User: The target is a bacterial glycerol-3-phosphate dehydrogenase C-terminal domain-containing protein.

Target sequence: ASKYGSNVDELFNIAQTAQYHTSKLPLEIYVELIYGIQQEMVFKPTDFLVRRSGKLYFNIDDVLQYKDAVIDVLADMLQYSEGQKQAYTDEVNKAIDEAQSGNNQPAVKQ

Starting minibinder: NNPPPGGVSREEFMRALRKVAKSRLRRLKEAERQGDPEEAERNRRAYDDIMEVLEEEEAAAAQ

Here is the predicted structure of the unmutated complex.
């Protein structure tokens, strides 16, 4: 009667490995990332961090703190090439820039 | 019954799942307010999956 999703005991067992601790992610973020990979077809870091609208899924402080760890976990689990990892990192940084900046550049004297 | 070195207790894991469920419920309500039904359905599904597991574990723990 539990054939419709990932076994949560399986997720619990995955959280017991050194992989979780090496990730340096808070447990709730790690669990959500694994769920996304297994159940929501998360492949790129922006699939996890960014809404379809372009806004961030998490508050900016958490995104800034954890983006590199999220990228590293995905790269390892999904076997990113070096080019993929670089491109996806650039996409994350661009999304953060847009969310954080909001045209906050100093005015240039005319 | 002790978690392996560096492991997470079942109580800590359940607490993390509750945090994830609360986050998904909040995102579901926001998606409904924004008129984004695909996003709402994604979060509703995740919320339901996690809550089903939490309820089963809480019932088992009460025995």
């Amino acid at each position: 009667a539990s054939k419709y999703g990932s076994n949560v005991d399986e997720l619990f067992n995955i959280a017991q490995t050194a992989q979780y601790h090496t990730s340096k992610l808070p447990l709730e973020i790690y669990v959500e990332l694994i769920y996304g990979i297994q159940q929501e077809m998360v492949f790129k870091p922006t699939d996890f961090l960014v809404r379809r609208s372009g806004k961030l899924y998490f508050n900016i402080d958490d995104v800034l703190q954890y983006k590199d760890a999220v990228i590293d976990v995905l790269a390892d689990m999904l076997q990113y090439s070096e080019g993929q990892k670089q491109a996806y990192t650039d996409e994350v940084n661009k999304a953060i820039d847009e969310a954080q900046s909001g045209n906050n550049q100093p005015a240039v004297k005319q | 019954n002790n978690p392996p070195p560096g492991g997470v207790s079942r109580e800590e894991f359940m607490r993390a799942l509750r945090k994830v469920a609360k986050s998904r419920l909040r995102r579901l309500k926001e998606a409904e307010r924004q008129g984004d039904p695909e996003e709402a359905e994604r979060n509703r599904r995740a919320y339901d999956d996690i809550m089903e597991v939490l309820e089963e574990e809480e019932a088992a723990a009460a025995q």

Model: Every structure and binding outcome here is computed rather than measured.

User: The first step mutates binder glutamine 34 to glutamate, at a first-helix position with no lasting target contact. True or false: the variant is predicted to outperform the starting design.

Model: True, and it becomes the parent sequence. Glu34 only brushes target Ser53 and Lys55, but its negative charge may suit the nearby lysine.

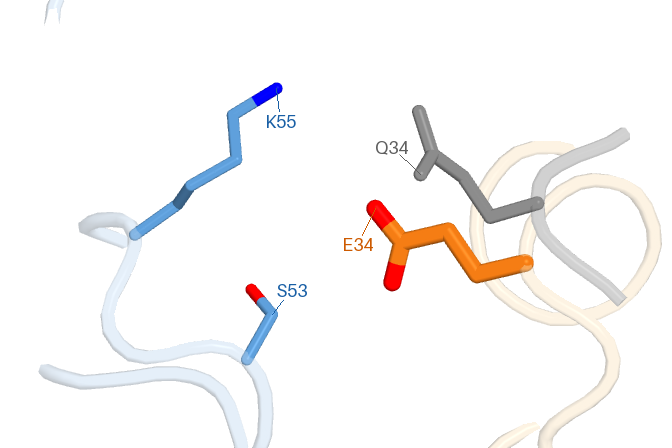
Glutamine 34 to glutamate beside target Ser53 and Lys55, with the old side chain gray, the new one orange and target residues blue. In every panel, a dashed line is a polar contact in that particular model; the discussion ignores those that don't recur across predictions.

User: Next come serine 23 to glutamine and glutamate 39 to aspartate. Ser23 grazes target Glu32, while Glu39, in the second helix, lies against target Tyr57 and hydrogen-bonds to it. True or false: predicted binding weakens.

Model: True, so the parent sequence stays. Gln23 still grazes Glu32. Asp39 keeps the hydrogen bond and pairs with target Arg51, but no longer rests on Tyr57. The shorter chain may be the cost, though neither mutation is isolated.

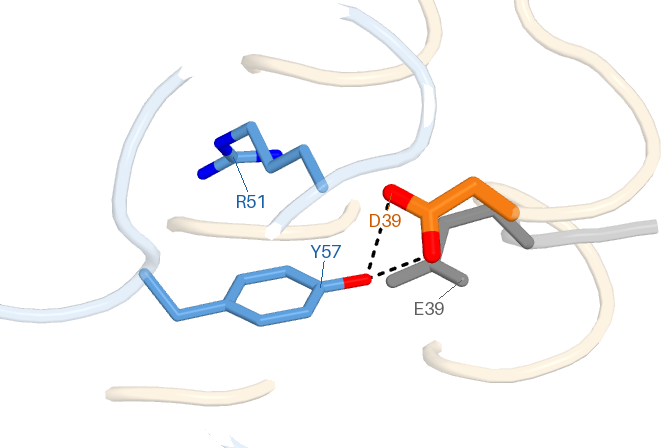
Glutamate 39 to aspartate, with target Arg51 and Tyr57.

User: Take lysine 19 to aspartate and arginine 24 to alanine. Lys19 forms a salt bridge with target Glu28, and Arg24 with target Glu32 and Glu40. Should I expect binding to stay intact or change?

Model: Expect a large change for the worse, so both are dropped. Asp19 puts a negative charge beside Glu28, and Ala24 loses hold of the target. This acidic patch probably needs positive partners.

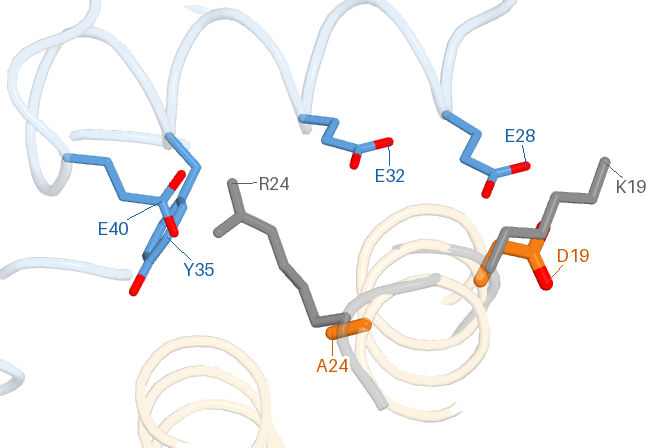
Lysine 19 to aspartate and arginine 24 to alanine, near target Glu28, Glu32 and Glu40.

User: Arg10 lightly touches target Phe12, and Glu34 skims target Ser53 and Lys55. Does arginine 10 to leucine with glutamate 34 to aspartate reduce predicted affinity?

Model: No, it seems steady, and the parent sequence stands. Leu10 settles against Phe12 while Asp34 falls out of contact, so a small gain may offset a small loss.

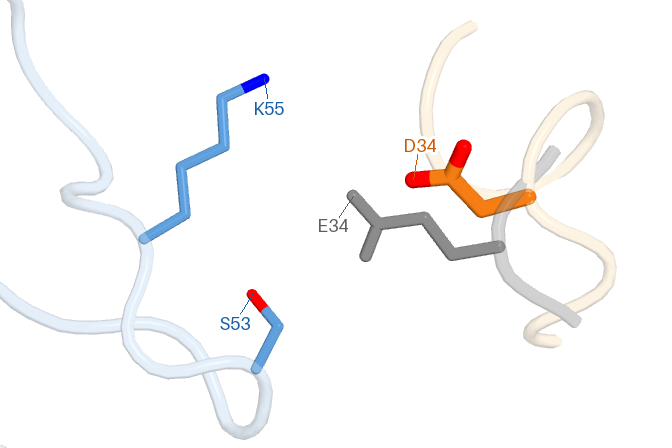
Glutamate 34 to aspartate, with target Ser53 and Lys55.

User: Ala16 sits against target Leu27 and Glu28. True or false: mutating alanine 16 to leucine would beat the parent sequence in the predictions.

Model: False, it would underperform and is discarded. Leu16 keeps both neighbors and reaches target Val31, so the contacts don't explain the drop. The spot may simply suit a small residue.

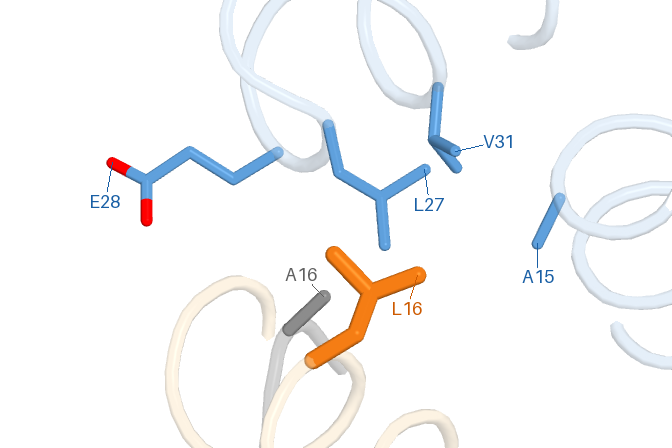
Alanine 16 to leucine among target Ala15, Leu27, Glu28 and Val31.

User: This step combines alanine 16 to asparagine, lysine 19 to isoleucine and arginine 27 to lysine. Ala16 and Lys19 meet target Glu28, and Arg27 pairs with target Glu32 while leaning on Tyr57. True or false: modelled binding weakens.

Model: True, and none is kept. Asn16 and Lys27 hydrogen-bond to the target backbone at Glu28 and Tyr57 respectively, but the salt bridges from binder positions 19 and 27 vanish. The new bonds may not repay that loss.

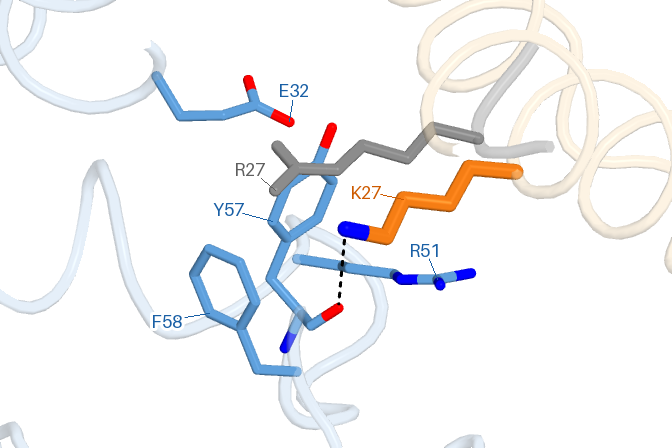
Arginine 27 to lysine, with target Glu32, Arg51, Tyr57 and Phe58.

User: Val20 rests on target Glu28 and Glu32, and Glu34 is barely in contact. Should I expect valine 20 to leucine with glutamate 34 to proline to change binding?

Model: Yes, expect it to be much worse, leaving the parent sequence in place. Leu20 adds contact with target Val31, and Pro34 touches nothing steadily. Proline removes the charge and could disturb the helix, but leucine may share the blame.

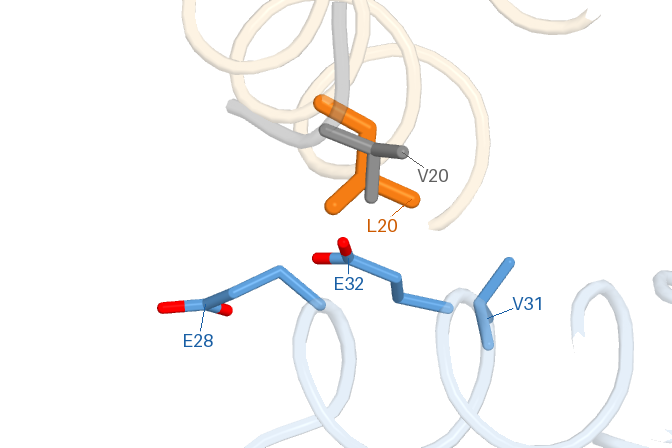
Valine 20 to leucine, with target Glu28, Val31 and Glu32.

User: What about valine 20 to phenylalanine, glutamate 56 to aspartate and glutamate 57 to isoleucine? Val20 has the same neighbors, and in the second helix Glu56 is free while Glu57 grazes target Val8. Does predicted affinity fall?

Model: No, it seems level, so nothing is adopted. Phe20 lies against target Val31, Glu32 and Tyr35, while the other positions stay marginal. An aromatic ring apparently can fit, at least in this combination.

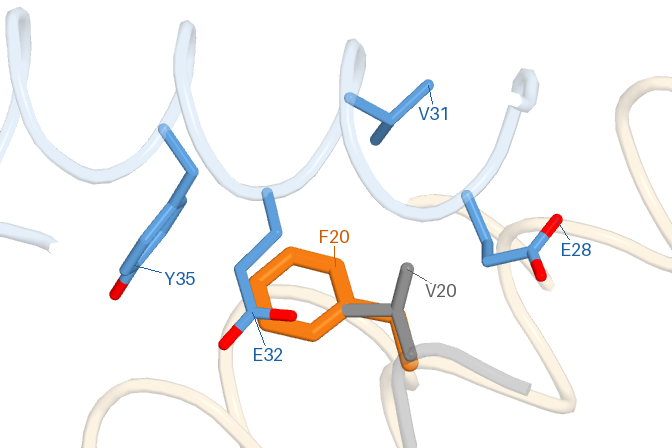
Valine 20 to phenylalanine, with target Glu28, Val31, Glu32 and Tyr35.

User: Now proline 37 to threonine and glutamate 56 to arginine, both in the second helix and neither holding the target. True or false: this variant is predicted to outperform the parent sequence.

Model: True, and both mutations carry forward. Arg56 forms a salt bridge with target Asp9, while Thr37 stays off the interface. Replacing an acid with a base near Asp9 plausibly helps, though threonine could contribute through the binder's fold.

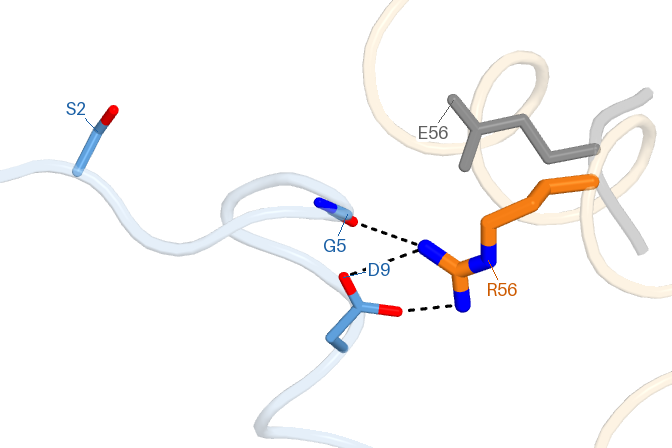
Glutamate 56 to arginine, with target Ser2, Gly5 and Asp9.

User: Glu41, also in the second helix, makes no regular target contact. True or false: glutamate 41 to alanine weakens predicted binding.

Model: False, it barely shifts, and the parent sequence remains. Ala41 is also clear of the target, which probably explains the indifference.

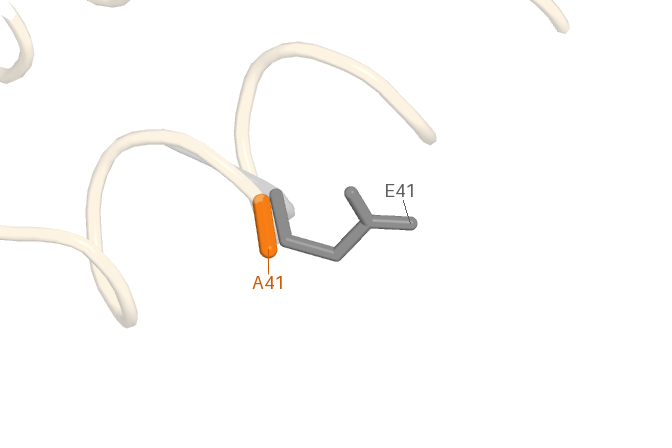
Glutamate 41 to alanine, with no target residue close enough to draw.

User: Consider arginine 24 to glutamate, arginine 27 to asparagine and arginine 56 to lysine. On the target, Arg24 pairs with Glu32 and Glu40, Arg27 with Glu32, and Arg56 with Asp9. Should I expect binding to hold or change?

Model: Expect it to worsen sharply, so all are rejected. Glu24 faces like charges at Glu32 and Glu40, Asn27 hydrogen-bonds to target Arg51 and Tyr57, and Lys56 loses contact. Repulsion in the acidic patch is a likely contributor.

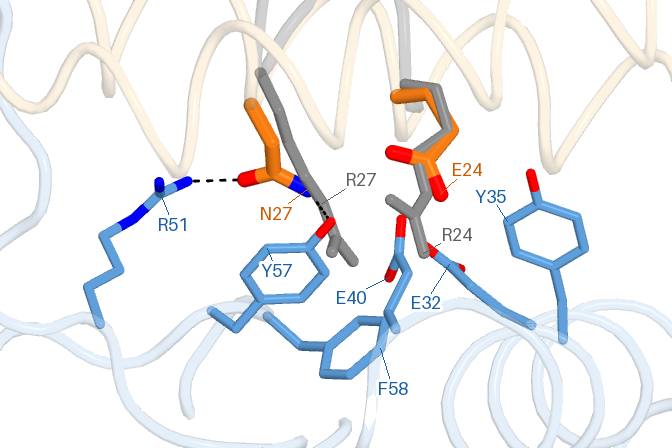
Arginine 24 to glutamate and arginine 27 to asparagine, near target Glu32, Glu40, Arg51 and Tyr57.

User: Does valine 20 to alanine, with arginine 24 to glutamine and alanine 46 to glycine, reduce predicted affinity? Val20 and Arg24 cover the target's acidic patch, and Ala46 rests on target Tyr35.

Model: Yes, it seems to fall steeply, and the parent sequence is retained. Ala20 touches only target Glu32, Gln24 trades its salt bridges for a hydrogen bond to target Tyr57, and Gly46 hardly reaches Tyr35. Lost charge and thinner packing could both matter.

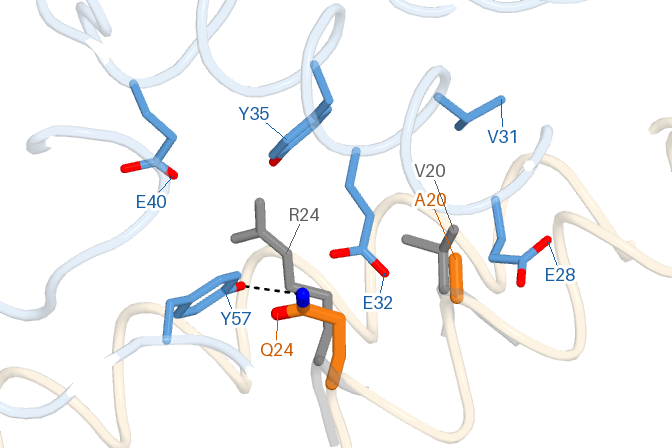
Valine 20 to alanine and arginine 24 to glutamine, near target Glu28, Glu32, Glu40 and Tyr57.

User: Try valine 20 to isoleucine alone, at that seat on target Glu28 and Glu32. True or false: it would come out ahead in the predictions.

Model: False, it would trail, so valine stays. Ile20 adds target Val31, but elsewhere binder Glu34 loses a salt bridge with target Arg51, and binder Asp49 no longer lies against target Tyr35. Since phenylalanine is tolerated in combination, shape may matter more than size.

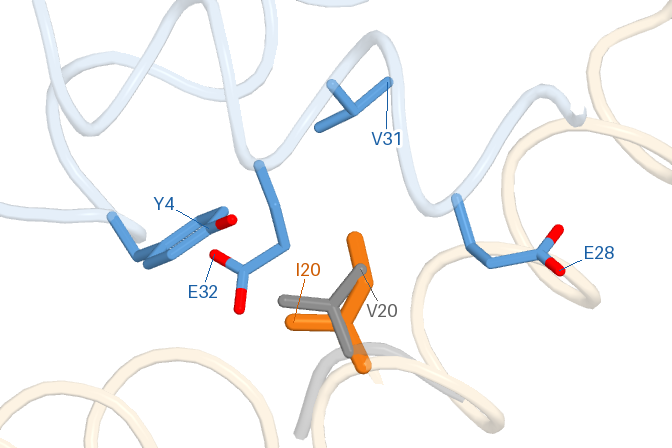
Valine 20 to isoleucine, with target Glu28, Val31 and Glu32.

User: Glu52, in the second helix, has no persistent target partner. True or false: glutamate 52 to serine makes a weaker predicted binder.

Model: False, the two are about equal, and glutamate stays. Ser52 finds no partner either, so the position probably contributes little.

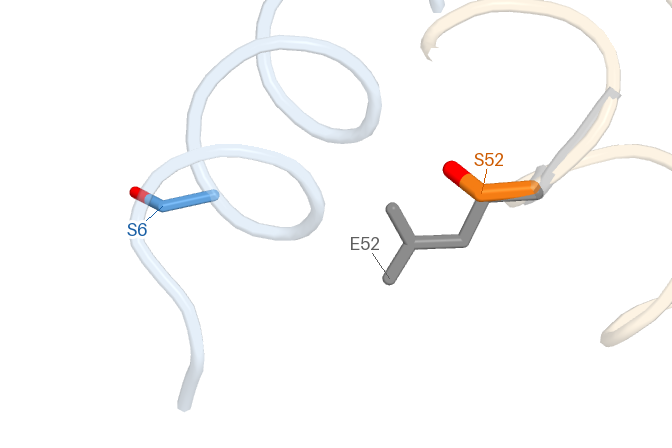
Glutamate 52 to serine, near target Ser6.

User: Arg56 pairs with target Asp9. Should I expect arginine 56 to lysine alone to leave binding intact?

Model: Expect it to stay intact, with no change of parent sequence. Lys56 loses the salt bridge and only brushes target Val8. That bridge therefore looks dispensable, and any benefit here may come from having a base in place of an acid.

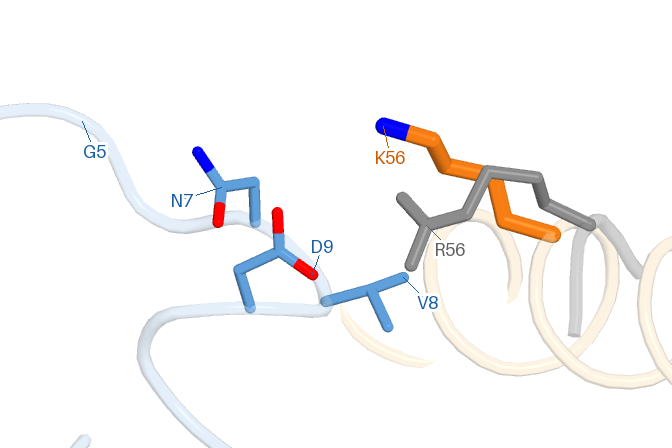
Arginine 56 to lysine, with target Val8 and Asp9.

User: Next are alanine 16 to lysine, arginine 24 to histidine and arginine 27 to isoleucine. Ala16 meets target Leu27 and Glu28, both arginines pair with target Glu32, and Arg24 also holds target Glu40. Does predicted affinity drop?

Model: Yes, it seems to drop greatly, and none is kept. The binder shifts on the target. Lys16 pairs with Glu28, His24 hydrogen-bonds to Glu32, and Ile27 lies against target Arg51 and Tyr57. These contacts apparently cannot replace the arginines' salt bridges, though the bulkier Lys16 may also hurt.

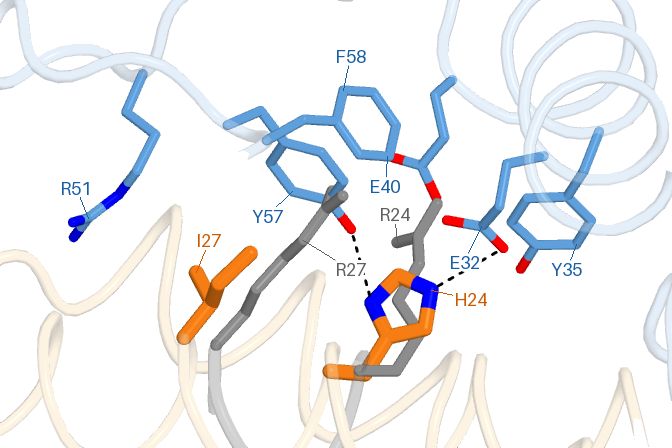
Arginine 24 to histidine and arginine 27 to isoleucine, near target Glu32, Glu40, Arg51 and Tyr57.

User: Asp36, in the loop between the helices, skims target Arg51 and Arg52. True or false: aspartate 36 to proline is predicted to improve on the parent sequence.

Model: False, it would underperform and is set aside. Pro36 makes no lasting contact, and binder Glu34 loses its bridge to Arg51. Removing an acid near those arginines, or stiffening the loop, could explain it.

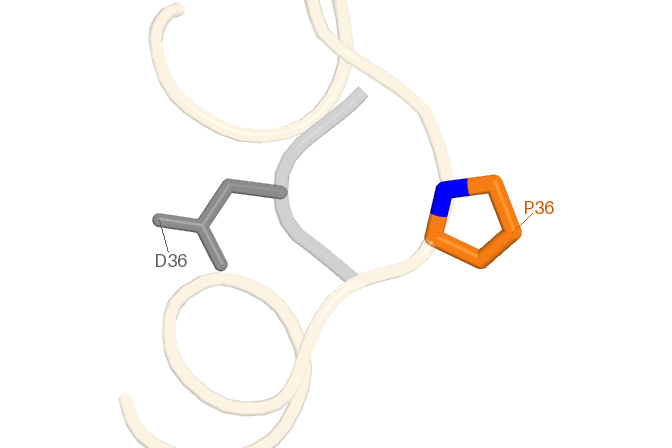
Aspartate 36 to proline, with the old binder laid onto the new pose and no target residue close enough to draw.

User: Take glutamate 12 to leucine, arginine 26 to methionine and glutamate 34 to glutamine. Glu12 grazes target Leu27, Arg26 grazes target Tyr57, and Glu34 now pairs with target Arg51 and Lys55. True or false: predicted binding weakens.

Model: True, so the parent sequence holds. Leu12 nestles against Leu27, but Met26 and Gln34 lose contact. The missing acid at position 34 is a plausible cause, in keeping with the first step.

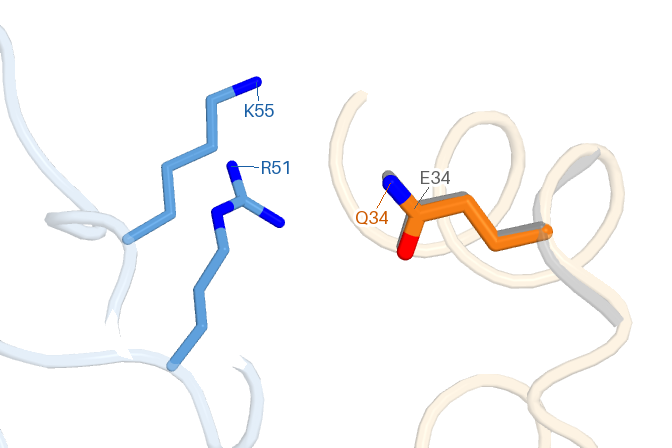
Glutamate 34 to glutamine, with target Arg51 and Lys55.

User: What of glutamate 11 to serine, leucine 28 to tyrosine and valine 53 to glycine? Only Val53, in the second helix, has a steady contact, with target Val8. Should I expect binding to change?

Model: Expect a change for the better, and all three carry forward. Ser11 and Tyr28 stay off the target, while Gly53 lightly touches target Gly5, Ser6 and Val8. Binder Arg10 engages target Asp9 and Phe12, though binder Lys19 and Arg27 lose their salt bridges. Glycine may let the helix settle closer, but no mutation can be credited alone.

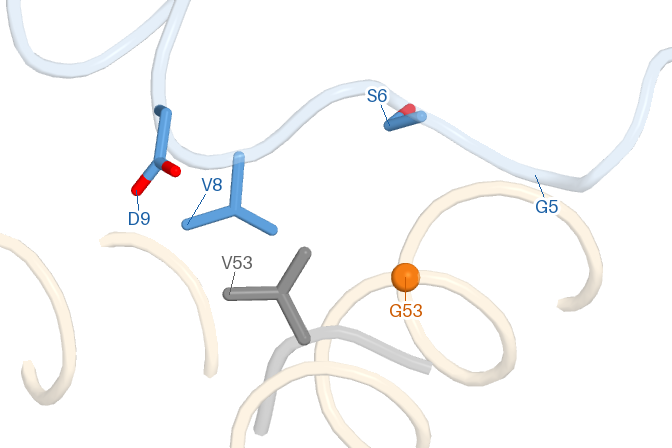
Valine 53 to glycine, with target Gly5, Ser6, Val8 and Asp9.

User: Which design is best overall, and what does this target want?

Model: The best is that last variant, predicted to bind far better than the start, with a confidently modelled interface. It carries Ser11, Tyr28, Glu34, Thr37, Gly53 and Arg56.

Final sequence: NNPPPGGVSRSEFMRALRKVAKSRLRRYKEAEREGDTEEAERNRRAYDDIMEGLEREEAAAAQ

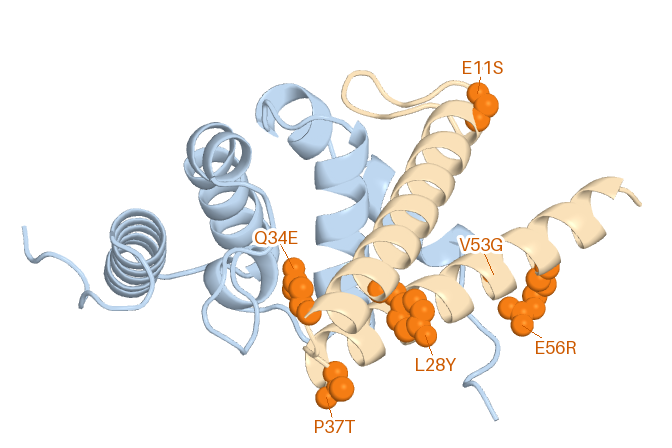
The whole final complex, target pale blue and binder pale orange, with side chains that differ from the start as orange spheres.

The predictions favor matching charge to each patch. Binder Arg24 pairs with target Glu32 and Glu40, and every variant replacing it fares far worse, though always with other mutations. Binder Arg42 also meets Glu40, and Arg27 holds target Tyr57. Around target Arg51, Arg52 and Lys55, acids are favored: binder Glu34, Asp36, Glu38 and Glu39. Either arginine or lysine serves at binder position 56.

They also favor snug nonpolar packing. Binder Phe13, Ala16, Leu17 and Val20 gather around target Val31, while binder Ala46, Asp49 and Ile50 cover target Tyr35. Binder positions 41 and 52 appear forgiving.

They disfavor acids facing the target's glutamates, leucine at binder position 16, isoleucine at 20 and proline at 36, and counsel caution with proline at 34. Extra contacts alone do not ensure better predicted binding.